# Side-chain swaps in a minibinder against a Verrucomicrobiota flavoprotein

The binder covered two exposed strands of its target and the leucine-rich surface between them, which was bordered by a tyrosine, a phenylalanine and several arginines. The target was a DNA/pantothenate metabolism flavoprotein C-terminal domain-containing protein from Verrucomicrobiota. All structures and changes in binding described here were computed, not measured.

Target sequence: MKVIVTCGPSFEPIDEVRRLTNFSTGELGALLAEQIGAAGHEVFCLKGSGATHPGPAPGPRCLVRRFDTNDDLLALLREISSAHGIGAVFHVAALCDYRVATVRDDAGNACQSPKIASRSGALTLQLEPATKVINELRPLFPRSLLVGWKYELAGTRDEALAKARGQLIEARTDLCVLNGRAAGDGFSVCGAGDAVSQWPTKTALCGELVRLLPG

Starting minibinder, 68 residues: GPPLQTLTITLERDPDDPRIDIVRLFDKDGRILGTVRVRLSAPDDTSGKPSIVTIETPNFRFALVFWN

In the starting model, Leu7, Ile9 and Leu11 of the binder's first strand formed backbone hydrogen bonds with target Leu127, Leu125 and Leu123. Ala63 and Val65 of its fifth strand paired likewise with target Thr21 and Arg19. Each variant was made from, and compared with, the best design up to that point, called the current lead.

## T6P and F62H

With T6P and F62H, the design was predicted to bind far better than the start. In the fifth strand, Phe62 had rested against target Leu20. His62 kept that contact, reached target Cys96 and Asp97, and hydrogen-bonded to the Asp97 backbone. Histidine offers a flat ring with polar nitrogens, which plausibly suited a spot where a leucine lay beside exposed backbone.

Loop position 6 only grazed the target as either residue, although proline may have stiffened the loop, so the credit could not be divided. Binder Thr54 and Phe60 gained contacts with target Phe23 and Leu127, while the losses included binder Glu56's salt bridge to target Arg181. This variant became the current lead.

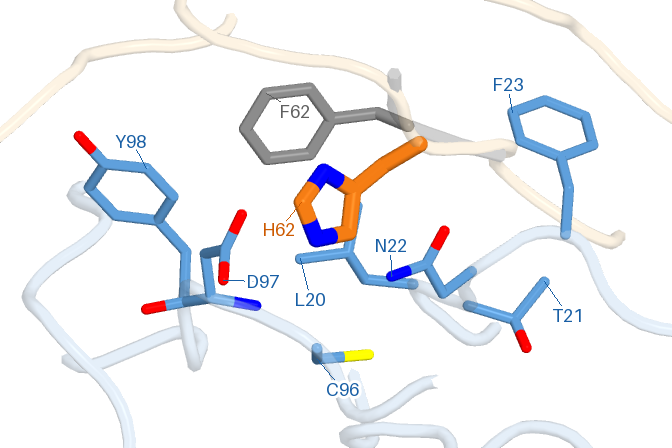
F62H, with the old side chain gray, the new one orange, and target residues including Leu20, Cys96 and Asp97 blue. Here and below, any dashes link polar atoms that lie close in one sampled model; only those that persist from model to model count as bonds in the text.

## R13P and I32L

The swaps R13P and I32L left predicted binding about the same. At the end of the first strand, Arg13 had hydrogen-bonded to the backbone of target Arg119, whereas Pro13 lay against target Arg119 and Gly121, perhaps an even trade. Loop position 32 had no lasting contact with the target in either form. Neither swap was kept.

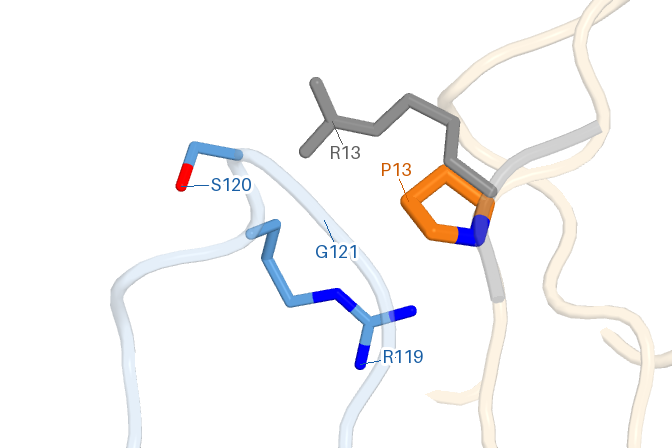
R13P beside target Arg119, Ser120 and Gly121.

## S41N and V65L

The variant carrying S41N and V65L was predicted to bind better. In the current lead, Val65 had held only its backbone bond to target Arg19. Leu65 kept it and also leaned on target Thr21, probably helped by its longer reach. Loop residue Ser41 had brushed target Arg119, and Asn41 made no stable contact. The contacts pointed toward Leu65, though it was not tested alone. Both swaps were carried forward.

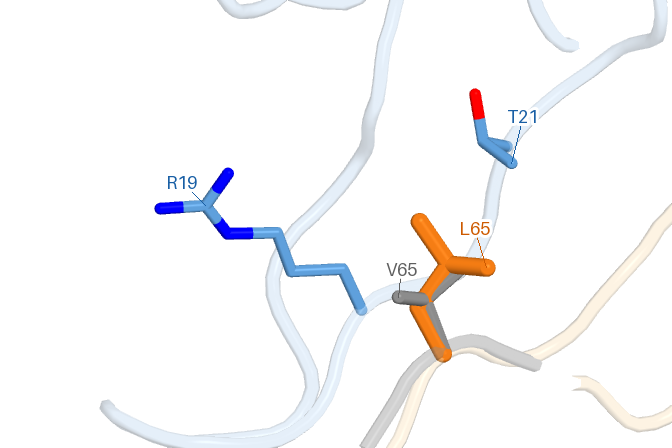
V65L with target Arg19 and Thr21.

## E12F and L65Y

Combining E12F with L65Y gave a design predicted to bind far worse. First-strand Phe12 sat more firmly against target Ala122 than Glu12 had, and Tyr65 kept the leucine's contacts while adding target Phe11. Elsewhere, however, binder Ile9 lost its packing with target Leu125, and binder Phe60 left target Leu20 and Leu127. The bulky rings may have gained their contacts at the expense of the central hydrophobic fit. The current lead stood.

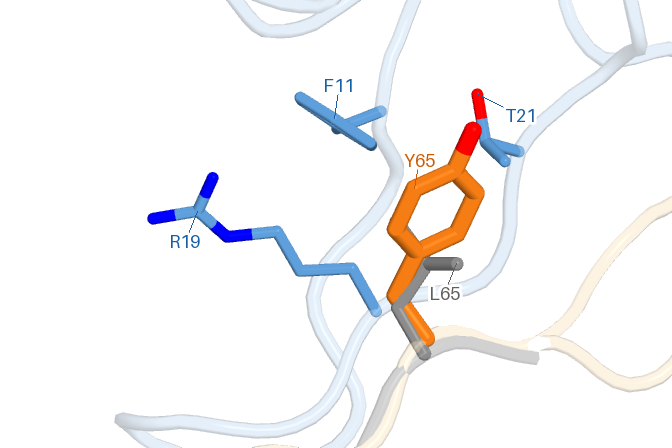
L65Y among target Phe11, Arg19 and Thr21.

## L64V and L65H

Predicted binding was far worse after L64V and L65H, neighbors in the fifth strand. Leu64 had nestled against target Leu20, which the shorter valine scarcely reached. His65 retained the contacts with target Arg19 and Thr21, but binder Ile9 and Phe60 again lost packing against the target's leucines. A gap at position 64, a ring at 65, or both could have loosened that cluster. The swaps were dropped.

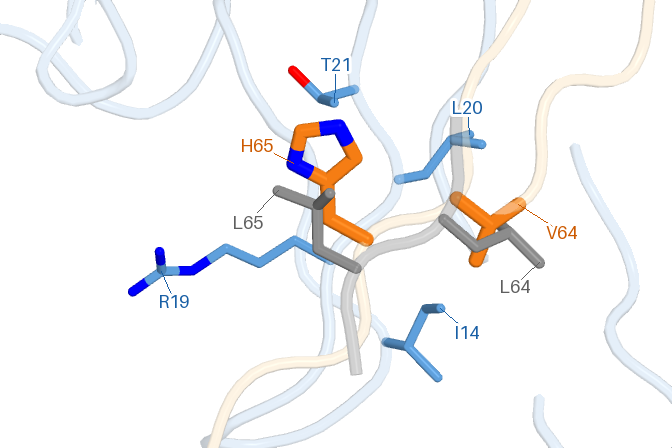
L64V and L65H near target Ile14, Arg19, Leu20 and Thr21.

## L7Q and L65V

Together, L7Q and L65V were predicted to make binding far worse. Leu7 had lain against target Tyr98 and Leu127, and the polar Gln7 kept only the backbone bond to Leu127. Binder Leu4, in the preceding loop, also came away from target Asp97, Tyr98 and Pro129, while the return to Val65 gave up target Thr21. New contacts, including binder Pro6 with target Tyr98, apparently did not make up for the packing lost along both strands. The current lead was retained.

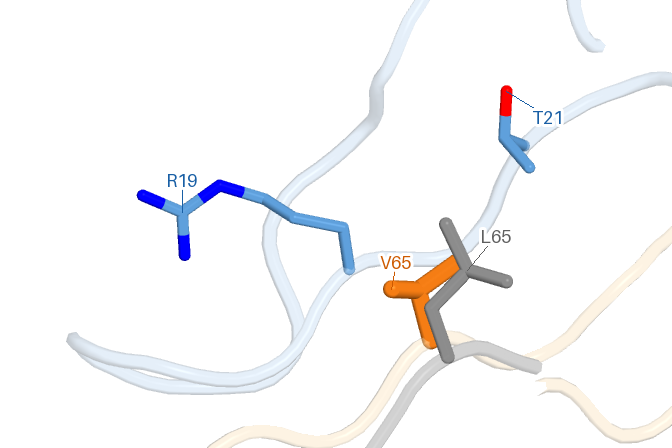
L65V next to target Arg19 and Thr21.

## I9H and E12Q

The I9H and E12Q variant was predicted to bind far worse and was set aside. It could not be placed reliably on the target, so its contacts were unknown. Ile9 had fitted against target Leu125 and Leu127, whereas Glu12 had only skimmed target Arg119 and Ala122. A polar ring among the leucines was therefore the likelier cause.

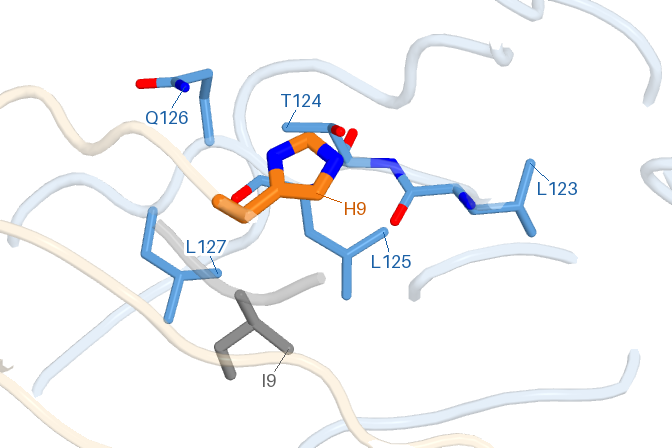
I9H, with the variant laid onto the earlier design's pose, along target Leu123 to Leu127.

## L4V and R61E

A design with L4V and R61E was also predicted to bind far worse, and its position on the target was uncertain. Leu4 had covered target Asp97, Tyr98 and Pro129, a patch that valine might have been too short to span. Fifth-strand Arg61 had made only light contact around target Phe23 and Leu153, but glutamate reversed its charge. Either swap could have been responsible, and neither was kept.

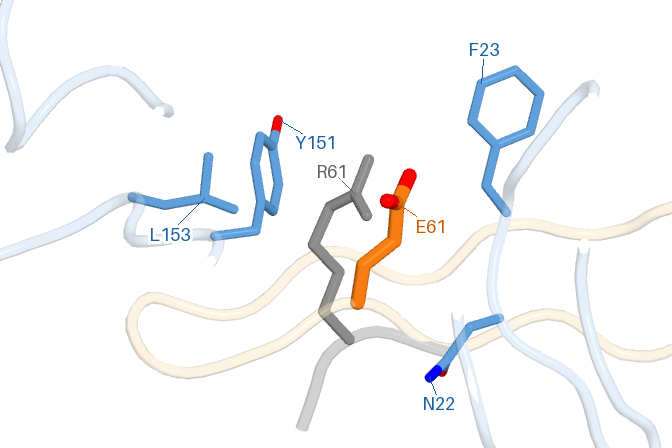
R61E with target Asn22, Phe23, Tyr151 and Leu153.

## L7K and R61E

Pairing L7K with R61E led to far worse predicted binding. Lys7 preserved the backbone bond to target Leu127 but lost the leucine's packing there and against target Tyr98. Binder Leu4 left its patch, as it had with Gln7. Glu61 did settle against target Phe23, so the visible losses centered on position 7, where a charged side chain seemed poorly suited to a nonpolar surface. The current lead was unchanged.

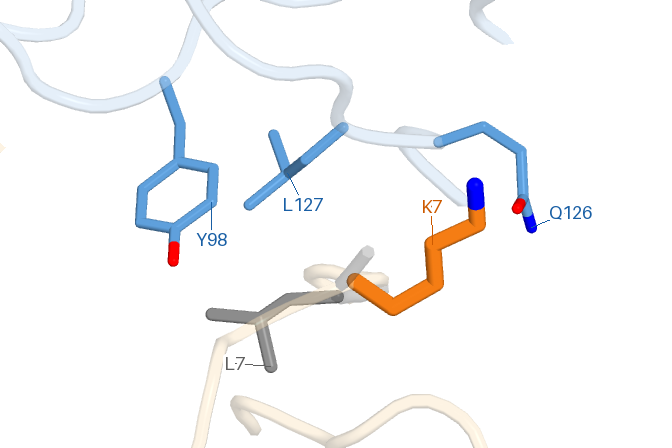
L7K beside target Tyr98, Gln126 and Leu127.

## L7T and T54W

With L7T and T54W, the binder was predicted to bind worse. In the fourth strand, Trp54 met target Phe23 just as threonine had. Thr7 kept the strand pairing without the side-chain contacts to target Tyr98 and Leu127, and binder Leu4 was again dislodged. The setback was smaller than in the Gln7 and Lys7 variants, possibly because threonine favors strands, although the accompanying swaps differed. The variant was not adopted.

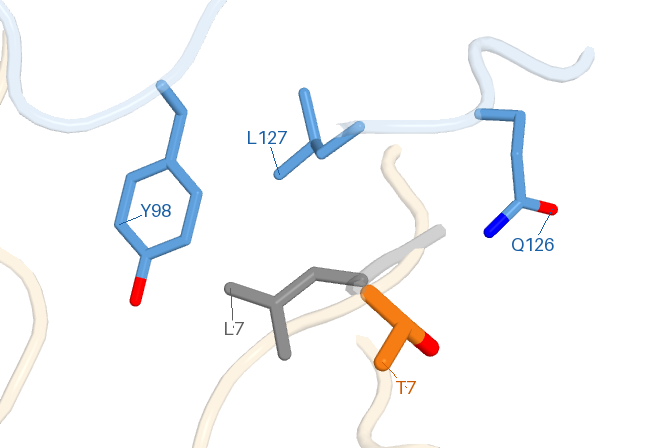
L7T beside target Tyr98, Gln126 and Leu127.

## L11V and L65K

The prediction for L11V with L65K was far worse binding. Val11 maintained the backbone bond to target Leu123, and Lys65 still engaged target Arg19 and Thr21, though binder Ile9 lost its packing with target Leu125. These modest changes did not fully explain the drop. Lysine's positive charge near target Arg19, or the reduced bulk at position 11, may have contributed. Both swaps were discarded.

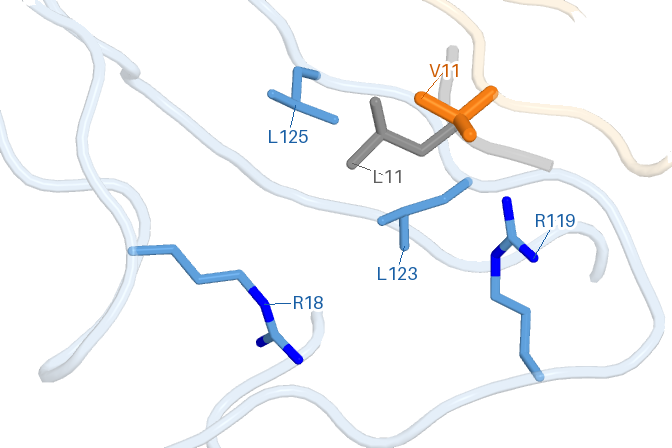
L11V among target Arg18, Arg119, Leu123 and Leu125.

## I9N and R61F

Introducing I9N and R61F produced a variant predicted to bind far worse, leaving the current lead in place. No dependable model of the complex emerged. As with His9, a polar residue had replaced the isoleucine facing target Leu125 and Leu127, which suggested a need for hydrophobic packing there. A cost from Phe61 could not be excluded.

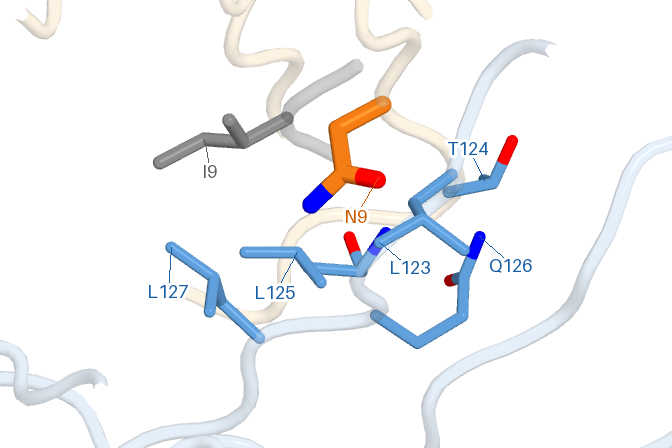
I9N, with the variant superimposed on the earlier design's pose, along target Leu123 to Leu127.

## R13P and N41P

Introducing R13P and N41P gave a variant predicted to bind better, and it became the current lead. Arg13 had by now come close to the like-charged target Arg119. Pro13 removed that likely repulsion and rested on target Gly121. Position 41 stayed off the interface, so any effect of Pro41 was presumably indirect, perhaps through loop rigidity. Because R13P had brought no gain alongside I32L in an earlier lead, it could not take the credit alone.

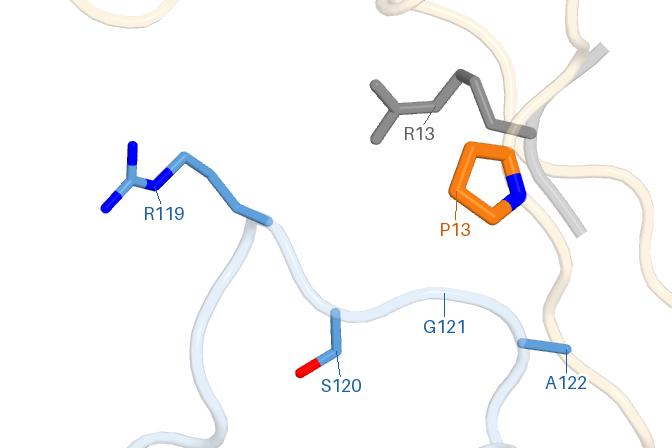
R13P near target Arg119, Ser120, Gly121 and Ala122.

## L7M and L11P

Binding was predicted to be far worse with L7M and L11P, and the variant was dropped. Its placement was too uncertain to assign contacts. Leu11 had paired with the backbone of target Leu123 and touched target Leu125. Proline lacks an amide hydrogen and tends to distort strands, so it may have broken that pairing. Whether methionine could replace Leu7 against target Tyr98 and Leu127 remained open.

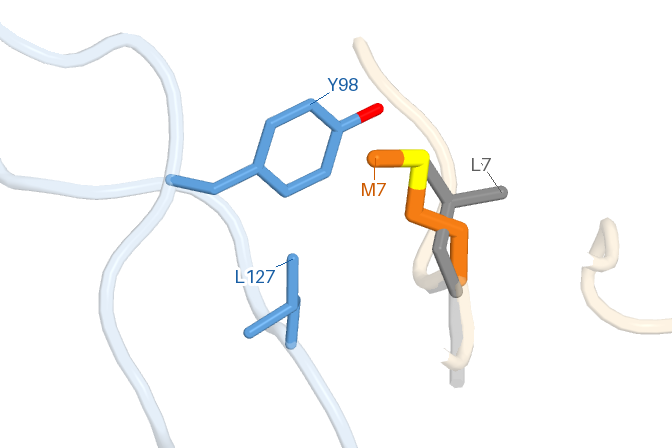
L7M with target Tyr98 and Leu127.

## L11M and R61D

The L11M and R61D design was predicted to bind far worse. Met11 reproduced the leucine's contacts. Arg61, however, lay across target Phe23 and Leu153 in the current lead, and the short, acidic Asp61 held neither. Binder Ile9, Thr10 and Thr54 lost packing too, and a new salt bridge from binder Asp21 to target Arg119 evidently did not compensate. The contacts implicated position 61 more than 11, but neither swap went forward.

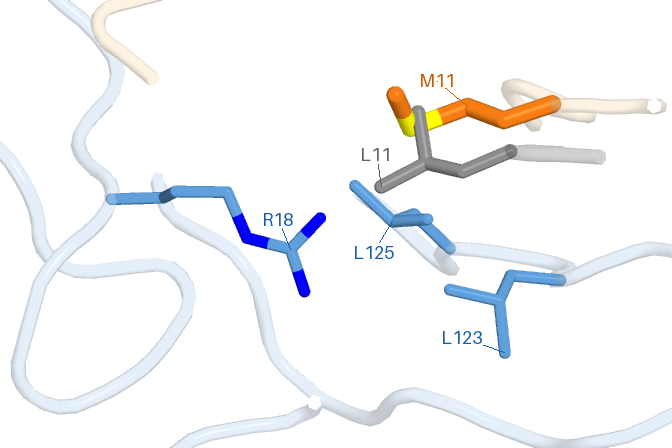
L11M among target Arg18, Leu123 and Leu125.

## H62M and L64Q

Far worse predicted binding followed H62M and L64Q. Met62 kept none of the histidine's contacts, including the hydrogen bond to target Asp97. Gln64 left target Leu20 for Thr21 and Phe23 and bonded to the backbones of both, which suggested that the fifth strand had slipped along its partner. Binder Ile9, Thr54 and Phe60 also lost packing. The current lead stayed.

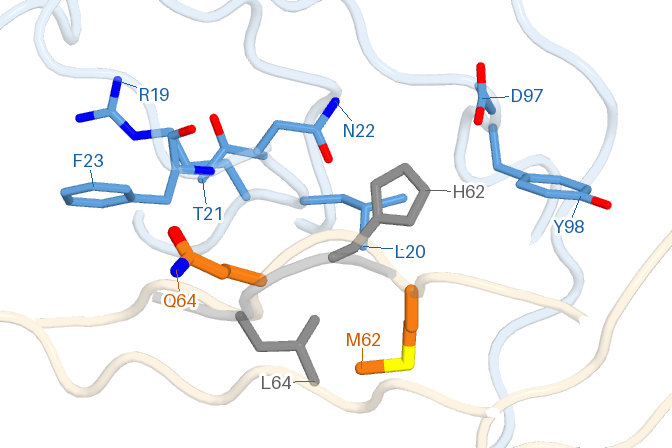
H62M and L64Q with target residues including Leu20, Thr21, Phe23 and Asp97.

## L7E and P13V

The variant with L7E and P13V was predicted to bind far worse and was not kept. Glu7 gained a hydrogen bond to target Gln126 but gave up packing against target Tyr98 and Leu127, while binder Thr8 lost its own bond to Gln126. Val13 touched target Arg119 in place of Gly121, and binder Phe60 and Arg61 lost some packing. The result fitted the other polar replacements of Leu7, although Val13 may have added to it.

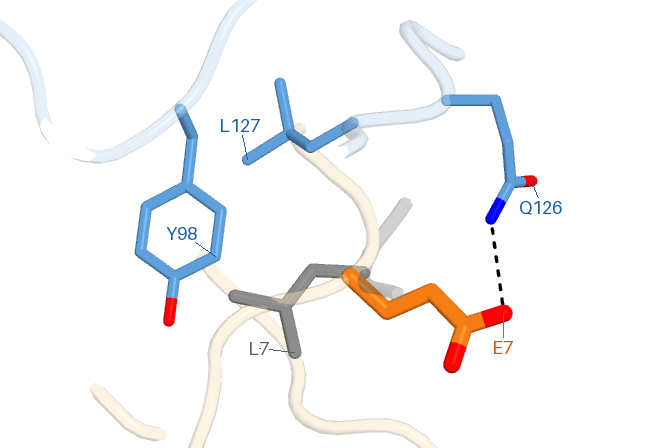
L7E beside target Tyr98, Gln126 and Leu127.

## T6P, R13P, S41P, F62H and V65L together

The best design of the series carried T6P, R13P, S41P (by way of Asn41), F62H and V65L. It was predicted to bind far better than the start, and its interface was modelled with confidence.

Final sequence: GPPLQPLTITLEPDPDDPRIDIVRLFDKDGRILGTVRVRLPAPDDTSGKPSIVTIETPNFRHALLFWN

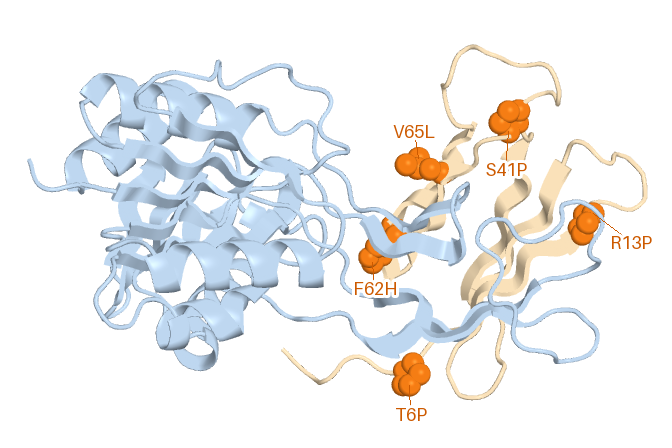
The whole final complex, with the target pale blue, the binder pale orange and the side chains that differ from the start as orange spheres.

## What this target wanted from a binder

The predictions favored backbone pairing with both target strands, supported by hydrophobic side chains between them. On one side, binder Leu4, Leu7, Ile9 and Leu11 covered target Pro129, Tyr98, Leu127 and Leu125. On the other, binder Phe60 and Leu64 met target Leu20, and the mid-sized aliphatic Leu65 met target Thr21. The preferred designs also had His62, a ring able to hydrogen-bond to the backbone of target Asp97, and the long Arg61 near target Phe23 and Leu153. Prolines were accommodated at binder positions 6, 13 and 41, outside the paired stretches.

The predictions disfavored variants with polar or charged residues at binder positions 7 and 9, proline at 11, an acid at 61, a smaller or polar residue at 64, or a ring or lysine at 65. Since swaps always came in pairs, the firmest lessons were those that recurred, above all keeping positions 7 and 9 hydrophobic.